# Designing a nanobody against the sulfurtransferase DsrE

Target, DsrE from Pseudomonadota: MSLCFAILVTGQPYSDQSSQTALDFCKAIIERHHTIYRVFFFNDGVHCANRLITPPQDETSISKQWLTLQGSHNLDMVVCVSSALRRGIIDQKEAERYNLDSHNMSQGFSIGGLGQWVDACINADRIIRFGS

Starting nanobody (VHH): QVQLQESGGGLVQAGGSLRLSCAASGSIIRNNLVGWYRQAPGKQREFVAISWLGVIEYAGSVKGRFTISRDNAKNTVYLQMNSLEPEDTAVYYCNVIDPDNLYWGQGTQVTVSA

This is the structural model for those sequences.
Amino acid sequence: MSLCFAILVTGQPYSDQSSQTALDFCKAIIERHHTIYRVFFFNDGVHCANRLITPPQDETSISKQWLTLQGSHNLDMVVCVSSALRRGIIDQKEAERYNLDSHNMSQGFSIGGLGQWVDACINADRIIRFGS
Amino acid sequence: QVQLQESGGGLVQAGGSLRLSCAASGSIIRNNLVGWYRQAPGKQREFVAISWLGVIEYAGSVKGRFTISRDNAKNTVYLQMNSLEPEDTAVYYCNVIDPDNLYWGQGTQVTVSA
Repeated sequence: MSLCFAILVTGQPYSDQSSQTALDFCKAIIERHHTIYRVFFFNDGVHCANRLITPPQDETSISKQWLTLQGSHNLDMVVCVSSALRRGIIDQKEAERYNLDSHNMSQGFSIGGLGQWVDACINADRIIRFGS
Repeated sequence: QVQLQESGGGLVQAGGSLRLSCAASGSIIRNNLVGWYRQAPGKQREFVAISWLGVIEYAGSVKGRFTISRDNAKNTVYLQMNSLEPEDTAVYYCNVIDPDNLYWGQGTQVTVSA
């Protein structure tokens, strides 16, 4: 039986293992022929979309791992706009809106709101949270 | 099982105010996503307001007129509706999303007369 999942990521990457666990879970359920309705990044989880975070050598960036997964399986990866702006995670559109001279959000993520998380919860068979 | 019950609906003239309440039978309001949705006759249920962990979002049509709030001690969610318009006529539903479950209330009718 194929299940549809709504995935919530709230943990800060590199500060705890919840982001990496979310990545591993997503890979595992896709490998088992399940689907992901949406991955929603909220609170500290929005840092997963920061393309400027540079881990030590020999480590793969969390942002790049999400982008690889998004590209391979066309994931709908949504970053909470309020959580992102408050934490300095900004795409080009929001940077222009706030008259900022730079932006740091990875291209494979999109900005969205809590309504998109609720939509995923309504339409998915399972709701899974990674982080506190 | 936890149940949600809305109250405070009714008939009000345009320009008036109502305060909706959504009481939970269990302790599920603290730290969880709470929201209000509405459904007018013959239309799809639509988003009104959502609150979670310090983030609050409103539908464009109600922003500035409606305010969502919660009282964790009373296990209750509120929707203060000011400057009501006939277009606000609908059945209003509250919801709560905890880590594993989505809960809906039974709905309360709001009717705004011209």

The site is largely hydrophobic. In the starting complex, the binder's CDR2 covers target L8, F42, S82, G113, L114 and W117. Residues from CDR1, CDR3 and the framework meet the helical target residues V118, C121 and I122, and CDR3 also reaches R129 on a target strand. Numbering is sequential along each chain, not by an antibody scheme.

All structures and binding outcomes here are computed predictions, with no assay behind them. Each mutant carries replacements in the binder and is compared with the working design, the best one up to that point.

## 1. S51T+V55L+I97Y

Q: Binder S51 has no steady partner, V55 rests against target F42, S82 and L114, and I97 against target V118 and C121. Does S51T+V55L+I97Y leave predicted binding better or worse?

A: Much worse, so the starting design stays. The mutant cannot be placed reliably on the target. Larger side chains at 55 and 97 may crowd the interface, but no single replacement can be blamed.

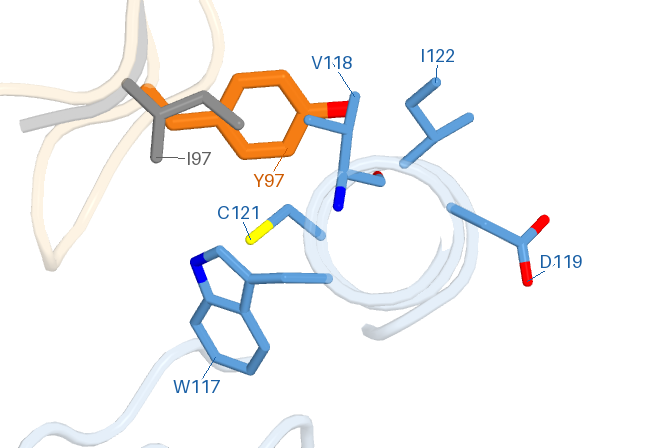
I97Y laid onto the earlier design's pose near target W117, V118, C121 and I122, with the old side chain gray, the new one orange and target residues blue. Dashes in these pictures mark polar contacts in a single prediction; the text follows the consensus of the predictions, so the two can differ.

## 2. N95S

Q: Binder N95, at the base of CDR3, only grazes target V118. Is N95S predicted to improve binding, or is it a liability?

A: It is a predicted liability and is dropped. The model no longer settles on a binding position. So faint a contact hardly explains this; perhaps asparagine supports the shape of CDR3.

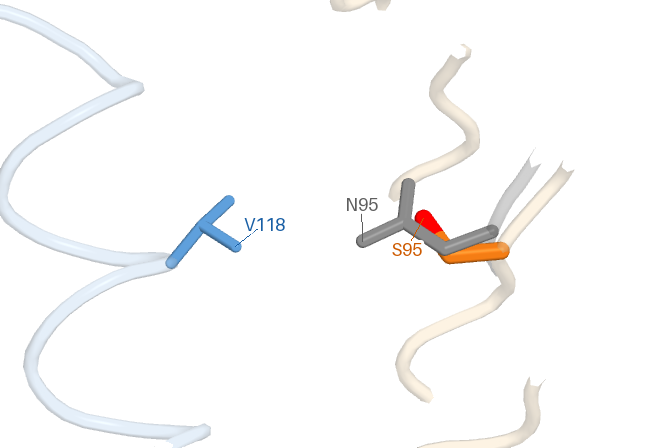
N95S beside target V118.

## 3. L53N+E57F

Q: In CDR2, L53 touches target F42, while E57 lies against target G113 and L114 and hydrogen-bonds to the L114 backbone. Would L53N+E57F be expected to outcompete the working design?

A: No, it would plausibly lose by a wide margin, and its placement is uncertain. Phenylalanine cannot make glutamate's side-chain hydrogen bond, a likely cost, although L53N may contribute too.

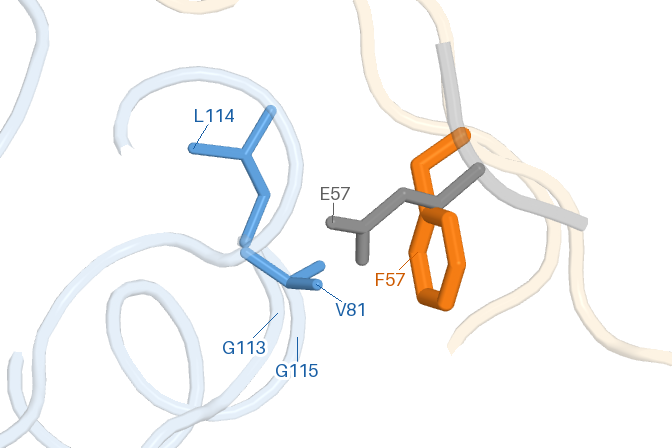
E57F near target V81, G113, L114 and G115.

## 4. L53S

Q: Binder L53 offers only a nonpolar contact with target F42. Does L53S leave predicted binding intact?

A: Yes, and it improves it, so this mutant becomes the working design. S53 still touches target F42 and adds a hydrogen bond to target N43. A small hydroxyl side chain seems to suit this spot, where an aromatic ring adjoins a polar loop residue.

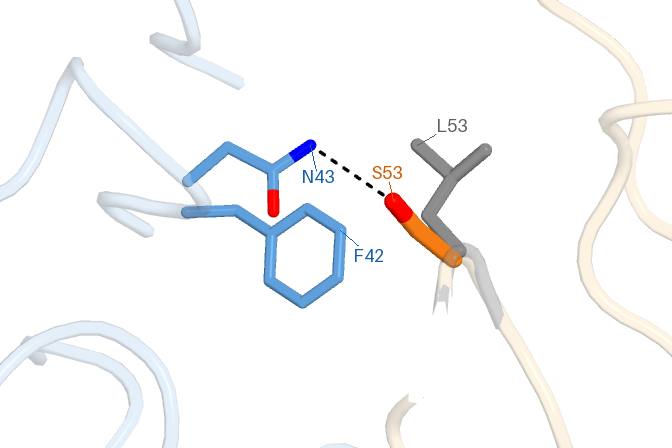
L53S with target F42 and N43.

## 5. L33R+S53Y+G54D

Q: Binder L33 leans on target V118, S53 engages target F42 and N43, and G54 brushes target R86. Is L33R+S53Y+G54D neutral for predicted binding?

A: No, it is highly detrimental and is discarded. No dependable complex emerges. Arginine brings charge to a nonpolar patch, tyrosine is probably too long to keep serine's hydrogen bond, and losing glycine may strain the loop. Any of these could be responsible.

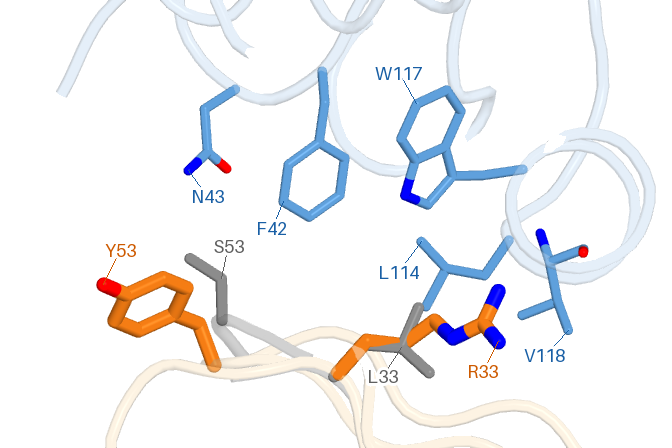
L33R and S53Y laid onto the earlier design's pose, near target F42, N43, L114, W117 and V118.

## 6. I50V+I97R

Q: Binder I50 contacts target L114 and V118, and I97 contacts target V118 and C121. Does I50V+I97R make modelled binding better or worse?

A: Far worse, with no trustworthy docking, so the working design stands. Burying a long, charged arginine against the hydrophobic helix is probably costly, and the shorter valine may also cover less of it.

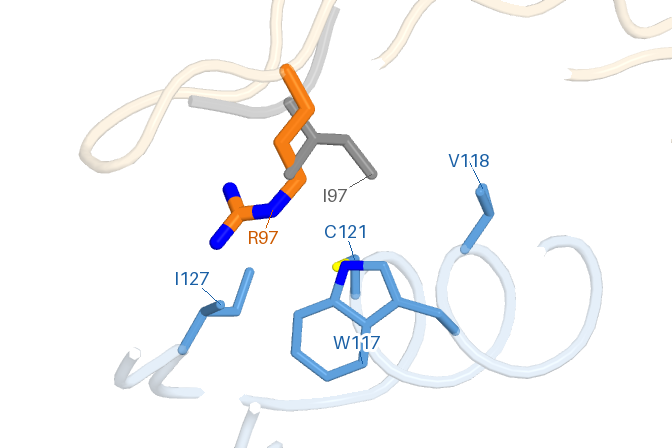
I97R among target W117, V118, C121 and I127.

## 7. I97V+P99R

Q: In CDR3, I97 sits against target V118 and C121, and P99 against target R129. Does I97V+P99R improve predicted binding, or is it a liability?

A: It improves it greatly, and both replacements are carried forward. R99 lies along target R129 and hydrogen-bonds to the backbone of target G131. V97 only skims target W117 and C121, and binder W52 loses its contact with W117.

The new hydrogen bond may outweigh the closeness of like charges, since arginines can stack when their polar groups find partners. Valine's share of the gain cannot be separated out.

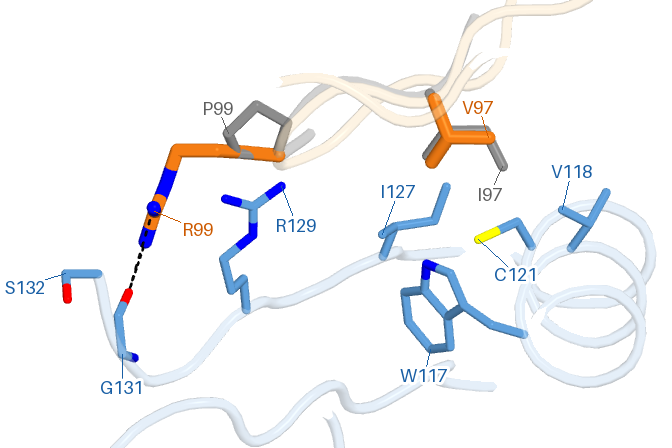
P99R and I97V with target W117, V118, C121, R129 and G131.

## 8. D100T

Q: Binder D100 makes only glancing contact with target I127. Would D100T be expected to outcompete the working design?

A: Plausibly not; they look evenly matched, and the replacement is not adopted. T100 touches target I127 just as lightly, while binder L33 gains contact with target L114. The negative charge at this peripheral position appears dispensable.

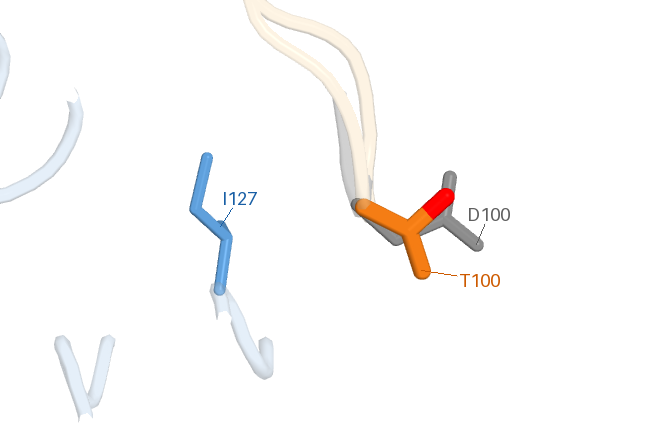
D100T next to target I127.

## 9. V55T

Q: Binder V55 nestles against target F42, S82 and L114. Does V55T leave modelled binding intact?

A: Yes, essentially untouched, and valine stays. T55 keeps the contacts with target F42 and L114 and hydrogen-bonds to target S82. Threonine has nearly valine's shape, and the new bond may only repay the cost of taking its hydroxyl out of water.

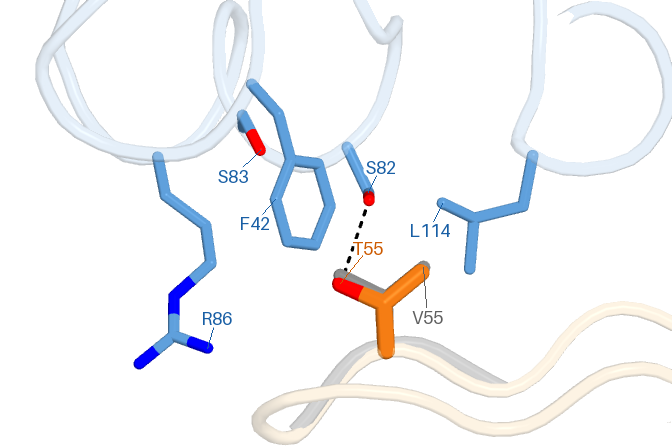
V55T with target F42, S82 and L114.

## 10. E57Y+R99I

Q: Binder E57 touches target G113 and L114 and bonds to the L114 backbone; R99 flanks target R129 and bonds to the G131 backbone. Is E57Y+R99I neutral for predicted binding?

A: No, it is severely detrimental and is set aside. The model finds no convincing fit. Both side chains that hydrogen-bond to those backbone groups are gone, and extra hydrophobic surface apparently cannot compensate.

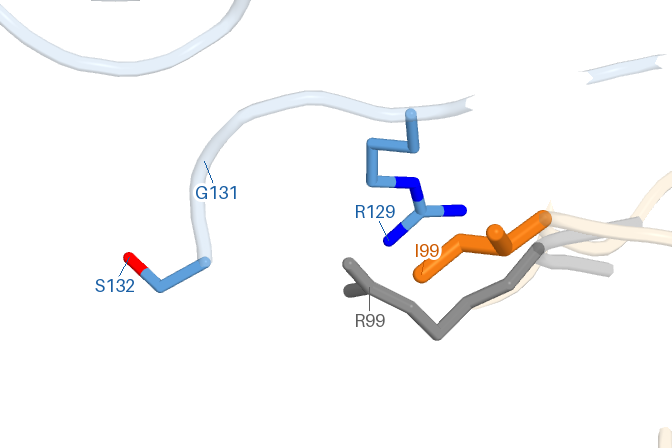
R99I laid onto the earlier design's pose, near target R129, G131 and S132.

## 11. W52F+D98T+D100T

Q: Binder W52 contacts target L8, F42, L114 and R129. D98 grazes target R129, and D100 grazes target I127. Does W52F+D98T+D100T leave predicted binding better or worse?

A: Better, and this becomes the working design. F52 keeps tryptophan's partners, T98 lightly meets target I127 and R129, and T100 still brushes I127. Binder N32 and the backbone of N31 now hydrogen-bond to target R129. V97 settles against target C121, while V55 loses target S82.

The smaller ring may let CDR1 approach R129. Because D100T alone is neutral, the gain more likely comes from W52F, D98T or the combination.

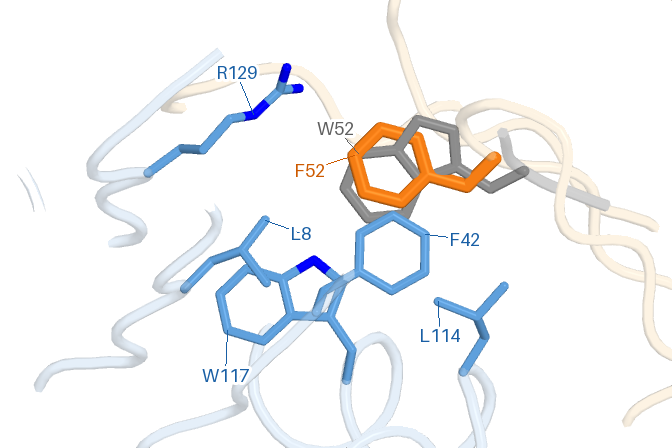
W52F among target L8, F42, L114, W117 and R129.

## 12. S53P+V97Y

Q: Binder S53 touches target F42 and bonds to target N43, while V97 rests on target C121. Is S53P+V97Y predicted to improve binding, or is it a liability?

A: It is a major predicted liability and is not kept. How this mutant would sit is unresolved. Proline removes the hydroxyl and constrains CDR2, while tyrosine may be too bulky at 97, as suspected in mutant 1.

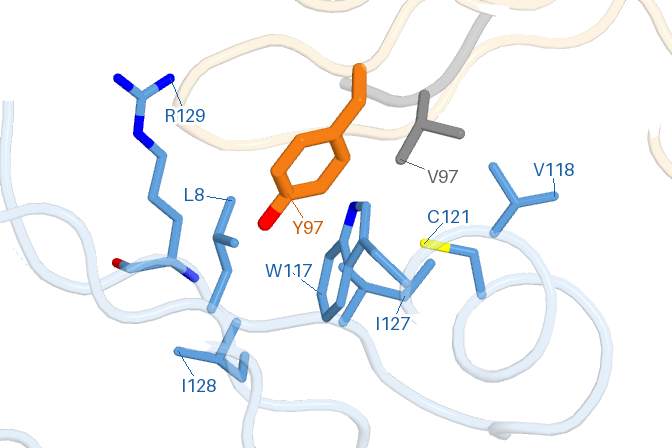
V97Y near target W117, V118, C121, I127 and R129.

## 13. V97I+R99E+N101R

Q: Binder V97 contacts target C121, and N101 skims target I127. R99 lies beside target R129 and now bonds to the backbones of both R129 and G131. Would V97I+R99E+N101R be expected to outcompete the working design?

A: No, plausibly it would lose, so nothing changes. I97 touches target V118 and C121, and R101 remains marginal. E99 still contacts target R129, but the backbone hydrogen bonds vanish. Opposite charge looks attractive on paper, yet glutamate cannot donate hydrogen bonds as arginine does, which may explain the loss.

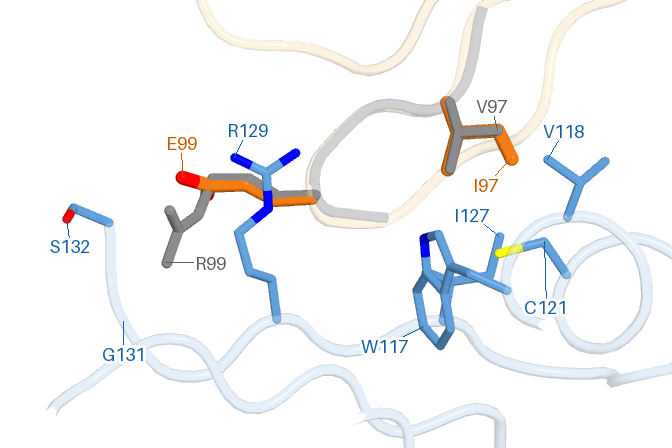
R99E and V97I with target V118, C121, R129 and G131.

## 14. L102I

Q: Binder L102 lies against target C121 and I122. Does L102I leave predicted binding intact?

A: Yes, it is about the same, and leucine is retained. I102 contacts target I127 instead. Trading one nonpolar contact area for another apparently costs little at this end of CDR3.

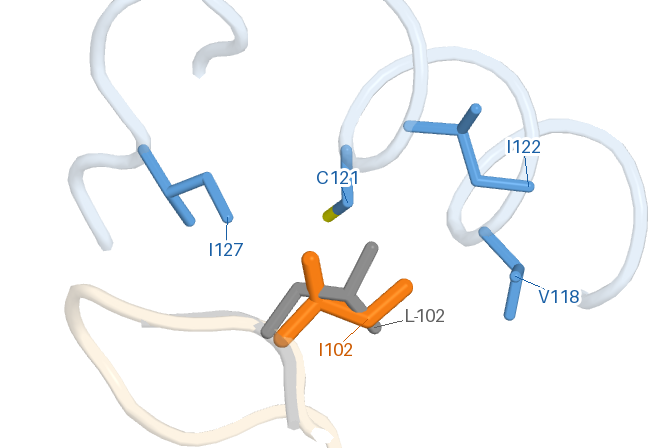
L102I near target V118, C121, I122 and I127.

## 15. N32T+E57D+R99M

Q: Binder N32 hydrogen-bonds to target R129. E57 touches target G113 and L114, bonding to the L114 backbone, and R99 bonds to the target's R129 and G131 backbone. Is N32T+E57D+R99M neutral for modelled binding?

A: No, it is detrimental and is left behind. T32 has no steady partner, and binder N31 loses its bond to target R129. M99 touches R129 without hydrogen bonding. D57 keeps the backbone bond but not glutamate's other contacts, while V55 regains target S82. The depleted polar network around R129 is a likely cause, though the shorter acid may matter too.

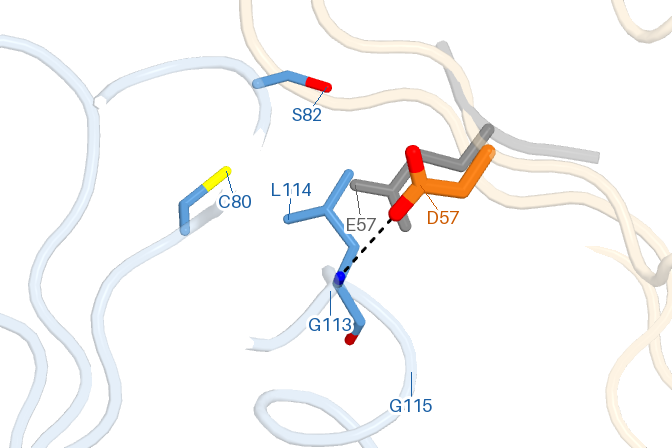
E57D with target G113, L114 and G115.

## 16. L33S+I50L

Q: Binder L33 contacts target V118, and I50 contacts target L114. Does L33S+I50L make predicted binding better or worse?

A: Neither; it looks about equal, and the working design stays. S33 hardly reaches target V118, but L50 covers both L114 and V118. Binder V55 picks up target S82, and V97 picks up target I127. Leucine at 50 may make up for the coverage lost at 33.

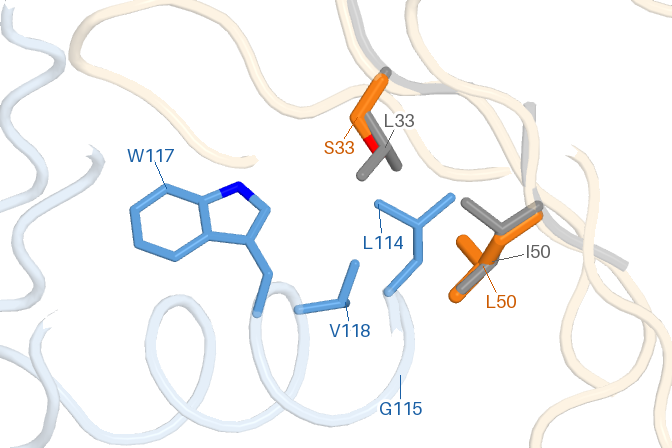
I50L and L33S near target L114, W117 and V118.

## 17. F52L+V55I+R99K

Q: Binder F52 meets target L8, F42, L114 and R129, and V55 meets F42 and L114. R99 bonds to the target's R129 and G131 backbone. Does F52L+V55I+R99K improve predicted binding, or is it a liability?

A: It is a liability and is not adopted. L52 reaches only target F42 and L114, I55 adds target S82, and binder S53 loses its bond to target N43. K99 keeps contact and a backbone-to-backbone bond with target R129, but not the bond to G131. Both the ring at 52 and arginine's guanidinium group may be missed.

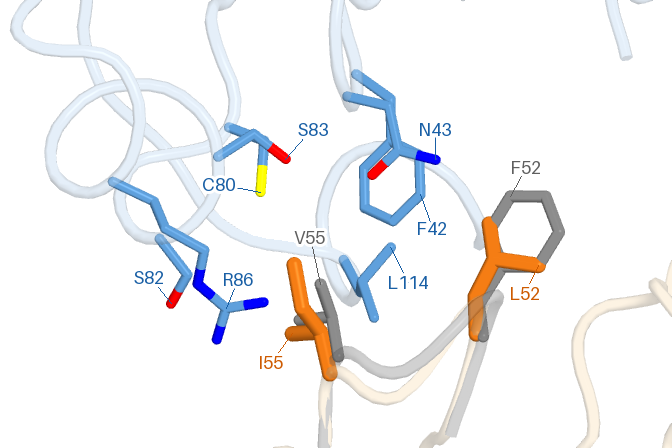
V55I and F52L near target F42, N43, S82 and L114.

## The best design and what this target wants

The best design is mutant 11, which differs from the start by W52F+L53S+I97V+D98T+P99R+D100T. It is predicted to bind far better, with a confidently modelled interface.

Final sequence: QVQLQESGGGLVQAGGSLRLSCAASGSIIRNNLVGWYRQAPGKQREFVAISFSGVIEYAGSVKGRFTISRDNAKNTVYLQMNSLEPEDTAVYYCNVVTRTNLYWGQGTQVTVSA

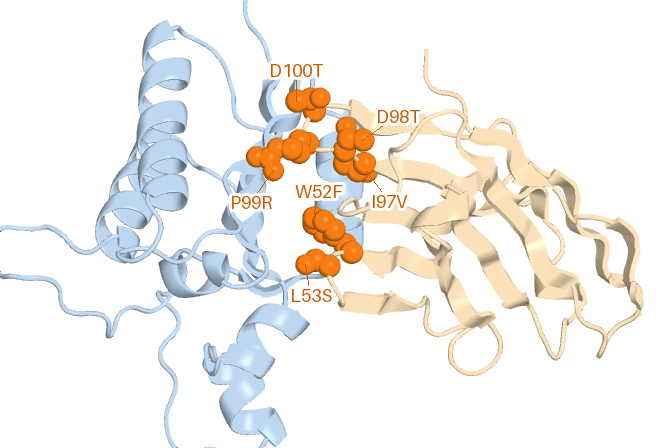
The final complex, with the target pale blue, the binder pale orange and side chains that differ from the start as orange spheres.

The predictions favor a hydrophobic center. Binder 52 suits an aromatic ring against target L8, F42 and L114, supported by an aliphatic residue at 50 and valine or threonine at 55. Binder L33, Y37, V97, L102 and W104 cover target V118, C121 and I122.

Around that center, they favor well-placed hydrogen bonds: serine at binder 53 for target N43, glutamate at 57 for the target L114 backbone, asparagine at 32 for target R129, and arginine at 99 for the target R129 and G131 backbone. At 99, hydrogen bonding seems to matter more than opposite charge. Positions 100 and 102 tolerate the modest changes tried.

The predictions argue against serine in place of N95, tyrosine or arginine at 97, aromatics at 57, and giving up S53 or R99. Apart from N95S, these warnings rest on mutants with several replacements, so the blame for each is inferred.